Researcher: The target is an HTH tetR-type domain-containing protein from Paenibacillus, possibly just one domain of it: MPQFSPAEKEQLRQDLIDSGKRLFAAQGLRKTSLKQLAAATGIATSTFYAFYDSKEAIYLDLLELKSSRMEERVWAAVEKQSSRANQKC

The starting design is a 66-residue minibinder: SSPYRIVGRLLAEDADIEEIEFVIRVYRKQIKTASSERARRLREMIEGLKEILAEKRAAKAAASNQ

Modelled complex:
Amino acid sequence: MPQFSPAEKEQLRQDLIDSGKRLFAAQGLRKTSLKQLAAATGIATSTFYAFYDSKEAIYLDLLELKSSRMEERVWAAVEKQSSRANQKC
Amino acid sequence: SSPYRIVGRLLAEDADIEEIEFVIRVYRKQIKTASSERARRLREMIEGLKEILAEKRAAKAAASNQ
């Protein structure tokens, strides 16, 4: 029975996300199973369901994190170009 | 090209066809409830995803035509 503190639940959720990063990068969404994600995290599949309904739910969390990071990098590059253009008047 | 179109292309580069198709479906659902600014960003990201998807589909079709 998962009697976890809020901090323990958040750490375990982060561990699941980290396992997803590794497995999805190595073999893609289609070839990654819920059982593989649970095993990579060191938890039972029943414990997995306490956090996520599906492997796709983890993939969506990862997608949002990756998208935000890419947006920041792209906008930083755009801003750097604009700053340089202000020097020549 | 739009910065968000570039983000879409980057997200798709290491993804397979099924992953890209899944992401496009997710973003289309999100557009339905998004602010107008977020919807614009999502549409541009979808365009980048579609460019890479088309490339990957063409490569797959060429490989199976052997």

Where do they meet?

Modeller: Every structure and outcome here is a computational prediction, not an assay result. On the binder's first helix, Pro3, Tyr4, Ile6, Val7 and Leu10 cover the target's Met70, Glu71, Val74 and Trp75, while Leu11 meets target Leu63, Lys66 and Ser67. On the second helix, Phe22 sits among target Leu29, Glu56, Tyr59 and Leu60, with Val26 against Leu60 and both Val23 and Tyr27 against Leu63. Binder Glu19 lies by target Gly28 and Tyr59 and hydrogen-bonds to the backbone of Leu29. Each mutant is compared with the template, the best binder so far.

Researcher: Would Ile6Val/Val7Arg/Val26Ile/Met45Phe hurt how this binder sticks to the target?

Modeller: Yes, it's predicted to hurt badly, leaving no reliable pose. Val7 nestles among target Met70, Glu71 and Val74, where a long, charged arginine may fit poorly, though any of the four mutations could contribute.

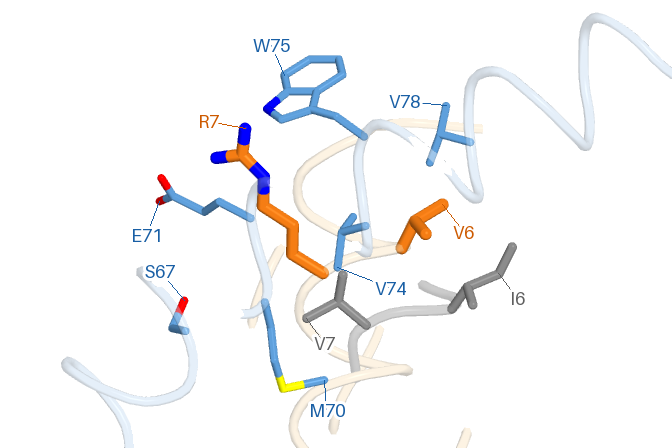
Val7Arg and Ile6Val near target Met70, Glu71 and Val74, with old side chains gray, new ones orange and target residues blue. Only one of the repeated predictions is pictured each time, with dashes for its possible hydrogen bonds; the text counts only contacts that most of the models share.

Researcher: How does Ile6Leu/Leu11Met/Val26Ile/Tyr27Phe alter the way the binder recognises the target?

Modeller: Predicted recognition worsens sharply. Positions 6 and 26 keep their partners, and Met11 reaches target Met70. But Phe27 only grazes target Leu63, and Glu19 loses its backbone hydrogen bond. Even conservative swaps can apparently unsettle the fit when combined.

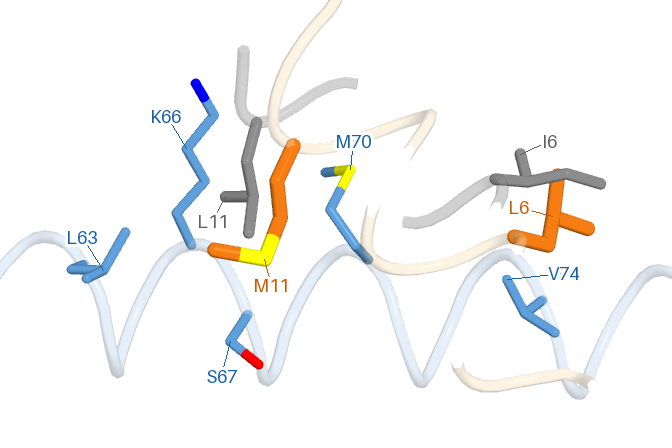
Leu11Met and Ile6Leu beside target Leu63, Lys66, Met70 and Val74.

Researcher: If the Tyr27Ile mutant were made, would it lose grip on the target?

Modeller: Yes, its grip is expected to loosen greatly. Tyrosine rests on target Leu63, whereas the shorter isoleucine just brushes it and Leu60. Binder Val7 gains a contact, but Leu11, Glu19 and Phe22 each lose one, suggesting that Tyr27 helps seat both helices.

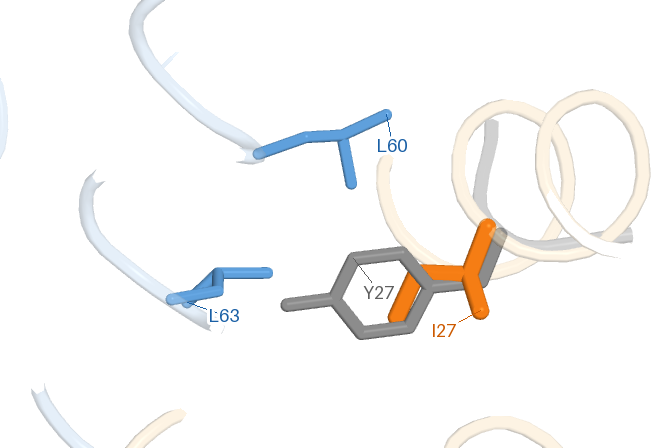
Tyr27Ile by target Leu60 and Leu63, with the old binder overlaid on the new pose.

Researcher: Is binding lower or higher after Tyr4Gln/Leu10Phe/Leu11Gln/Glu19Ile?

Modeller: Much lower in the prediction, with no dependable pose. Isoleucine cannot make Glu19's side-chain hydrogen bond, and glutamine puts a polar group where Leu11 meets target Leu63. Either could matter.

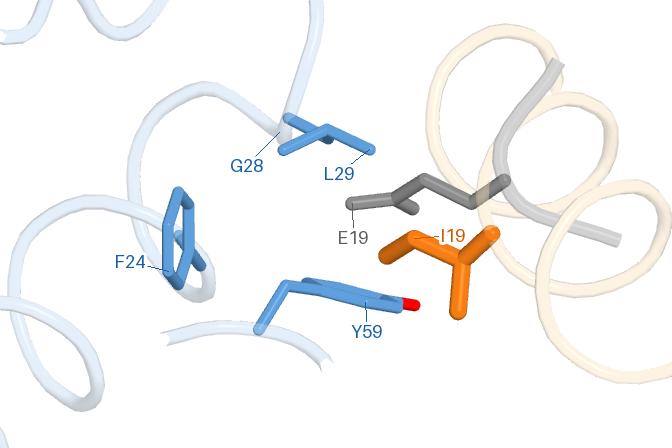
Glu19Ile near target Gly28, Leu29 and Tyr59, overlaid on the template's pose.

Researcher: Should I prioritize Phe22Lys/Val23Asp/Val26Asp/Tyr27Phe when choosing binders to make?

Modeller: No, predicted binding falls steeply, and no convincing complex forms. Three charges replace the hydrophobic side chains covering target Leu29, Leu60 and Leu63. Burying them there would probably cost too much lost hydration.

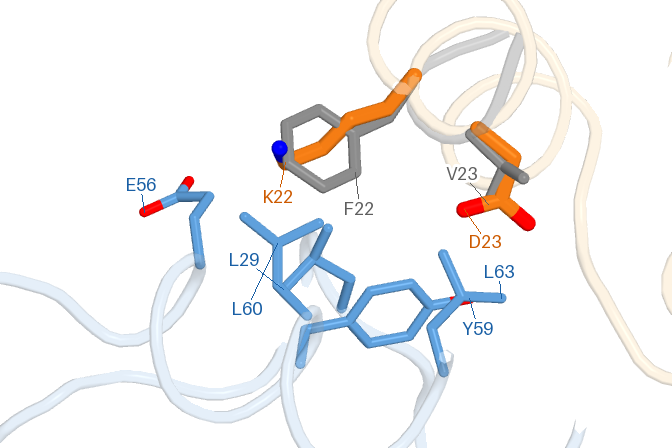
Phe22Lys and Val23Asp near target Leu29, Tyr59, Leu60 and Leu63, overlaid on the template's pose.

Researcher: Which way does binding move with Tyr4Phe/Leu10Met/Glu19Leu/Tyr27Val?

Modeller: Far downward, by prediction, and the pose is uncertain. Leu19 has no carboxylate to offer the target's Leu29 backbone, and Val27 removes the ring from target Leu63. Both are plausible causes, but neither is isolated.

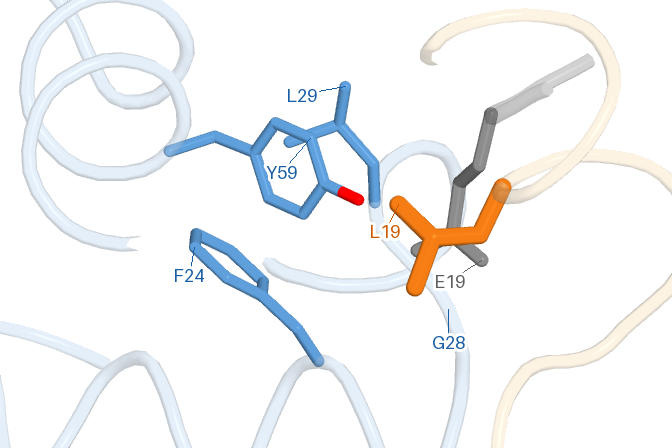
Glu19Leu near target Gly28, Leu29 and Tyr59.

Researcher: Would Val7Met hurt binding?

Modeller: Yes, it's predicted to hurt. Methionine keeps valine's partners and adds target Ser67, which binder Leu11 loses, while binder Asp14 gains a salt bridge to target Lys66. The contacts don't readily explain the decline.

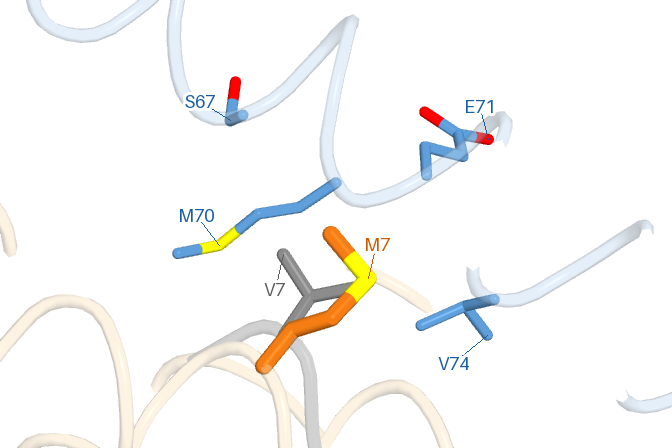
Val7Met among target Ser67, Met70, Glu71 and Val74.

Researcher: What does Pro3Glu/Tyr4Trp/Val7Ala/Glu19His do to recognition?

Modeller: Modelled recognition becomes much worse, with no trustworthy pose. Both binder residues touching target Trp75 change, alanine offers target Met70 less surface, and histidine replaces the acid at 19. Their effects can't be separated.

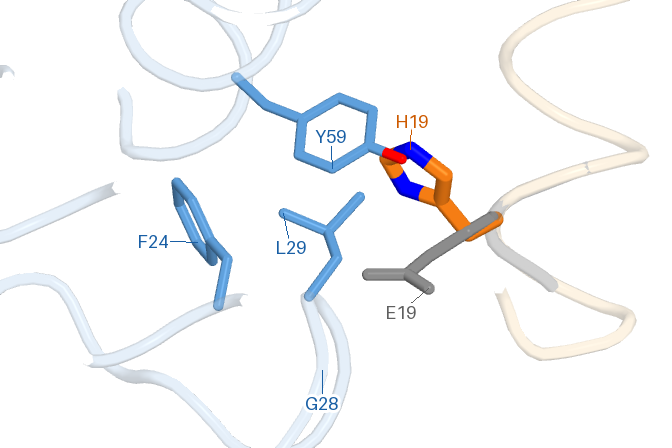
Glu19His near target Gly28, Leu29 and Tyr59, overlaid on the template's pose.

Researcher: Would the Ala15Met mutant lose grip?

Modeller: No, its grip is predicted to tighten, and it becomes the template. Ala15, in the loop between the first two helices, makes no steady contact, while methionine lightly touches target Tyr59 and Leu63. Binder Glu19 gains a hydrogen bond to Tyr59, and Asp14 a salt bridge to target Lys66. The longer side chain may help settle this edge of the interface.

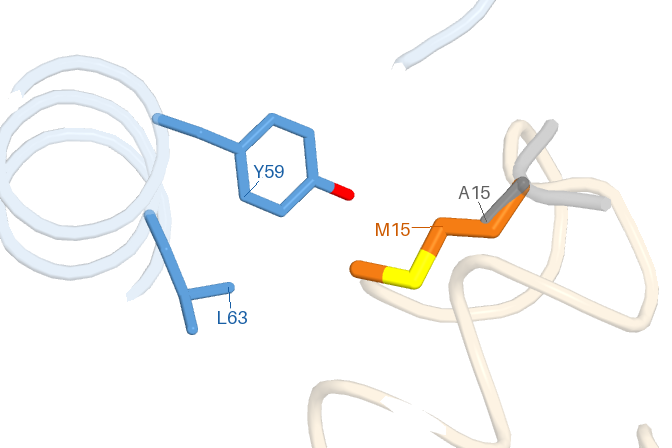
Ala15Met beside target Tyr59 and Leu63.

Researcher: Is binding lower or higher after Val7Ile/Phe22Trp/Val26Phe/Arg41Asn?

Modeller: Lower, as computed. The larger rings at 22 and 26 reach no new partners, and position 41 stays off the target. Ile7 lacks valine's contact with target Val74, and Glu19 stops packing against target Leu29, though binder Val23 gains target Tyr59. The added bulk may shift the second helix.

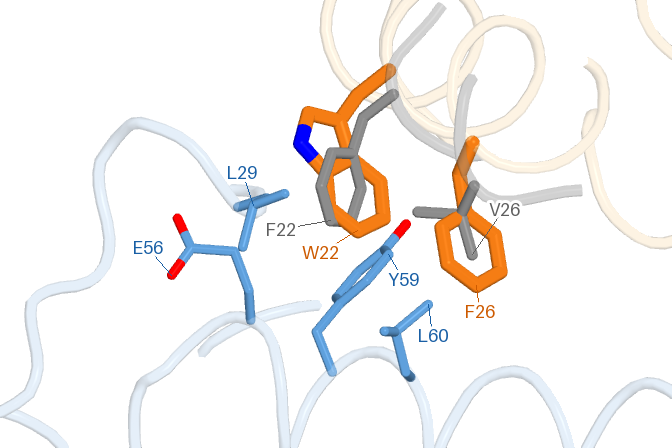
Phe22Trp and Val26Phe by target Leu29, Glu56, Tyr59 and Leu60.

Researcher: Should I prioritize Leu11Gln/Met15Leu/Glu18Asp/Glu19Asp?

Modeller: No, predicted binding drops heavily, without a credible pose. Gln11 again puts a polar group by target Leu63, and shortening Glu18 could strain its salt bridge with target Arg30. The changes at 15 and 19, both near target Tyr59, can't be judged separately.

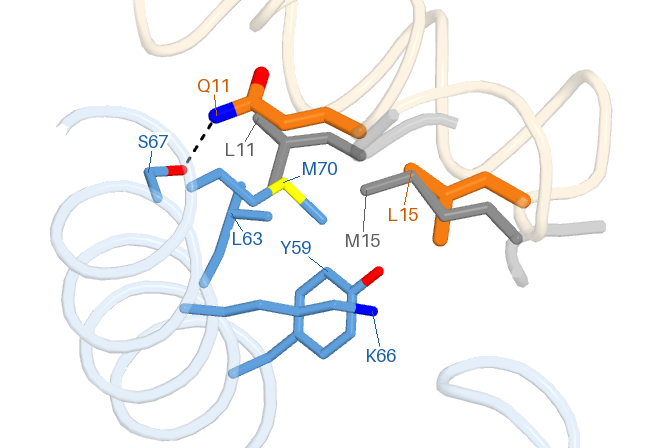
Leu11Gln and Met15Leu near target Tyr59, Leu63, Lys66 and Met70.

Researcher: In which direction does Tyr4Ser move binding?

Modeller: No real change is predicted, so the template keeps tyrosine. Serine gives up the packing against target Glu71 and Trp75, while binder Ile6 picks up target Val74. The ring seems dispensable here.

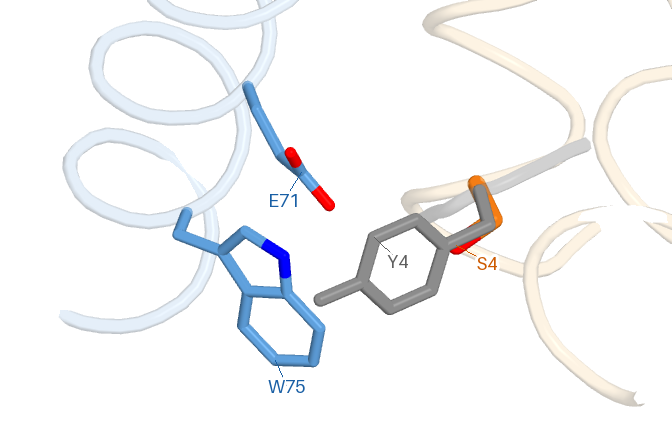
Tyr4Ser near target Glu71 and Trp75.

Researcher: Would Val7Leu/Asp16Asn/Glu19Asp/Glu37Arg hurt binding?

Modeller: No, it should actually help, according to the prediction, and all four mutations enter the template. The shorter Asp19 keeps both hydrogen bonds, to target Tyr59 and the Leu29 backbone. Leu7 holds target Met70 and Glu71 but not Val74. In the loop, Asn16 brushes target Gln27 as well as Gly28, while position 37 still makes no steady contact. These small differences don't reveal which mutation helps.

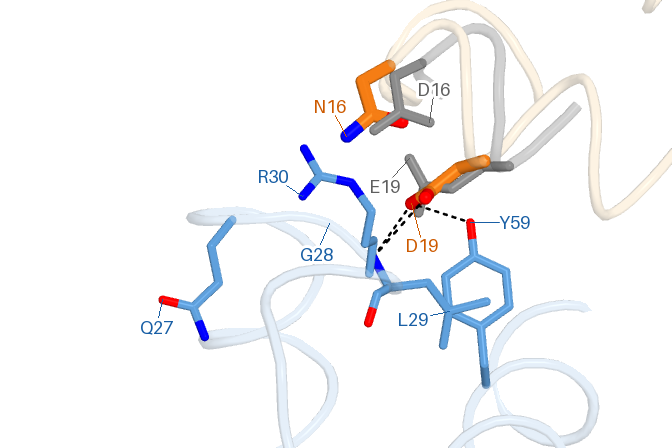
Glu19Asp and Asp16Asn by target Gln27, Gly28, Leu29 and Tyr59.

Researcher: How does Tyr4Phe/Leu7Phe/Asp14Asn/Phe22Met alter recognition?

Modeller: Recognition is predicted to worsen greatly, with no clear pose. Phe4 lacks the hydroxyl that now bonds to target Glu71, Phe7 may crowd target Met70, and Asn14 cannot form a salt bridge with target Lys66. Met22 also removes the ring between target Leu29 and Leu60. The loss may be cumulative.

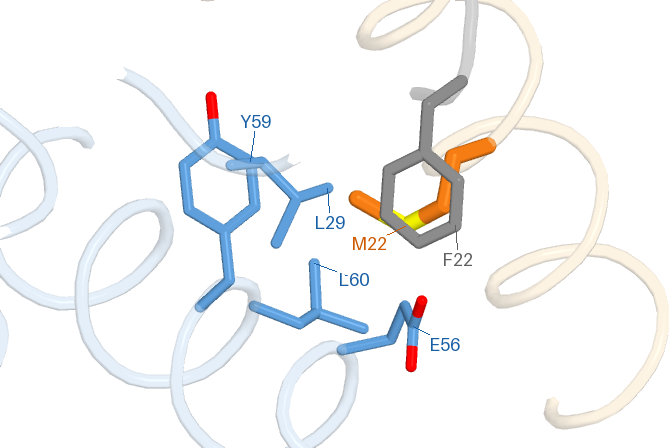
Phe22Met near target Leu29, Glu56, Tyr59 and Leu60.

Researcher: Would the Leu10Phe/Asp14Ser/Glu18Arg/Tyr27Phe mutant lose grip?

Modeller: Yes, its modelled grip loosens a great deal. Phe10 adds target Val74 and Phe27 keeps target Leu63, but both salt bridges go. Ser14 only hydrogen-bonds to target Lys66, and Arg18 puts a positive charge beside target Arg30. The poorer charge match is a likely contributor.

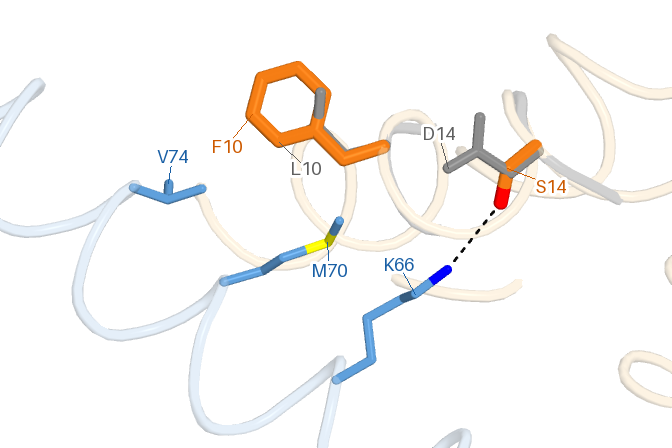
Leu10Phe and Asp14Ser by target Lys66, Met70 and Val74.

Researcher: Is binding lower or higher after Leu10Met?

Modeller: Neither; predicted binding is essentially the same, and leucine stays. Methionine keeps target Met70 and also reaches Val74, so either flexible hydrophobic side chain seems to serve.

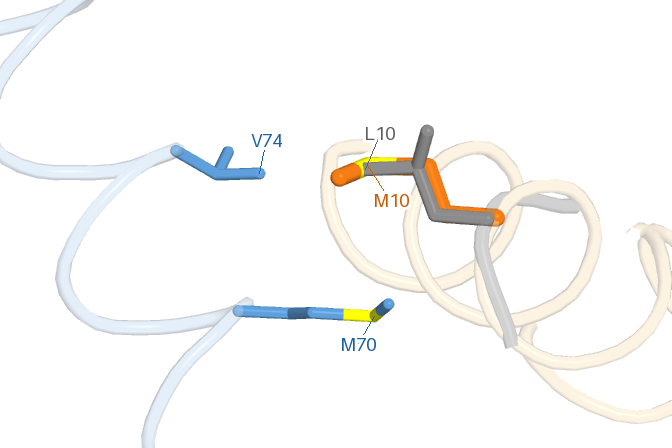
Leu10Met against target Met70 and Val74.

Researcher: Should I prioritize Pro3Lys/Leu11Val/Phe22Leu/Tyr27Val?

Modeller: No, computed binding falls a long way, and no firm pose emerges. Lysine replaces the proline on target Trp75, and three side chains shrink, probably leaving gaps over target Leu60 and Leu63.

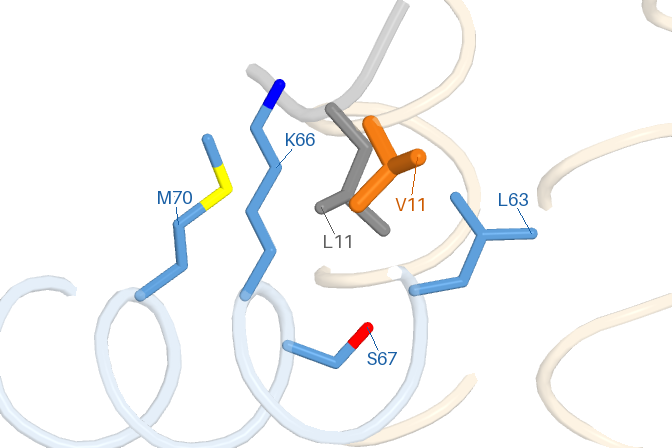
Leu11Val near target Leu63, Lys66, Ser67 and Met70.

Researcher: Which design comes out best?

Modeller: The template carrying Val7Leu/Ala15Met/Asp16Asn/Glu19Asp/Glu37Arg, which has a confidently modelled interface and is predicted to bind far better than the start: SSPYRILGRLLAEDMNIEDIEFVIRVYRKQIKTASSRRARRLREMIEGLKEILAEKRAAKAAASNQ

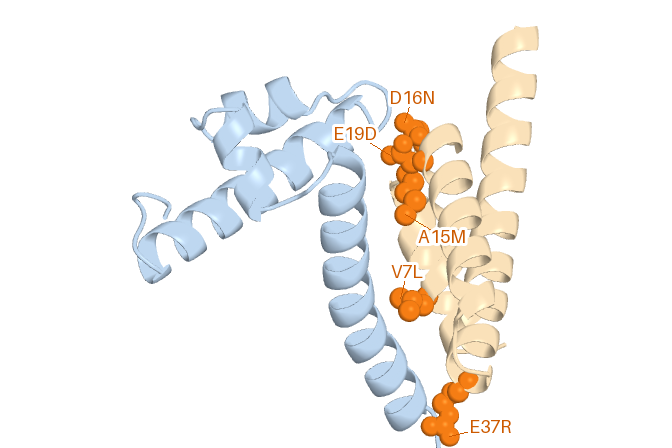
The final complex, with the target pale blue, the binder pale orange and side chains that differ from the start as orange spheres.

Researcher: What does this target want from a binder?

Modeller: The predictions favor a hydrophobic face with acids along its edge. Binder Leu11, Phe22, Val23, Val26 and Tyr27 cover the patch around target Leu29, Tyr59, Leu60 and Leu63. Tyr27 and Met15 have the most direct support, each from a single mutation. Against target Met70, position 7 suits valine or leucine, while methionine does worse. Position 10 accepts leucine or methionine, and position 4 can do without its ring.

The favored polar contacts are Asp14 with target Lys66, Glu18 with target Arg30, and aspartate or glutamate at 19 with target Tyr59 and the Leu29 backbone. The predictions argue against charges on the hydrophobic face, shrinking or enlarging its central side chains, and removing those acids, although most of that evidence comes from combined mutations.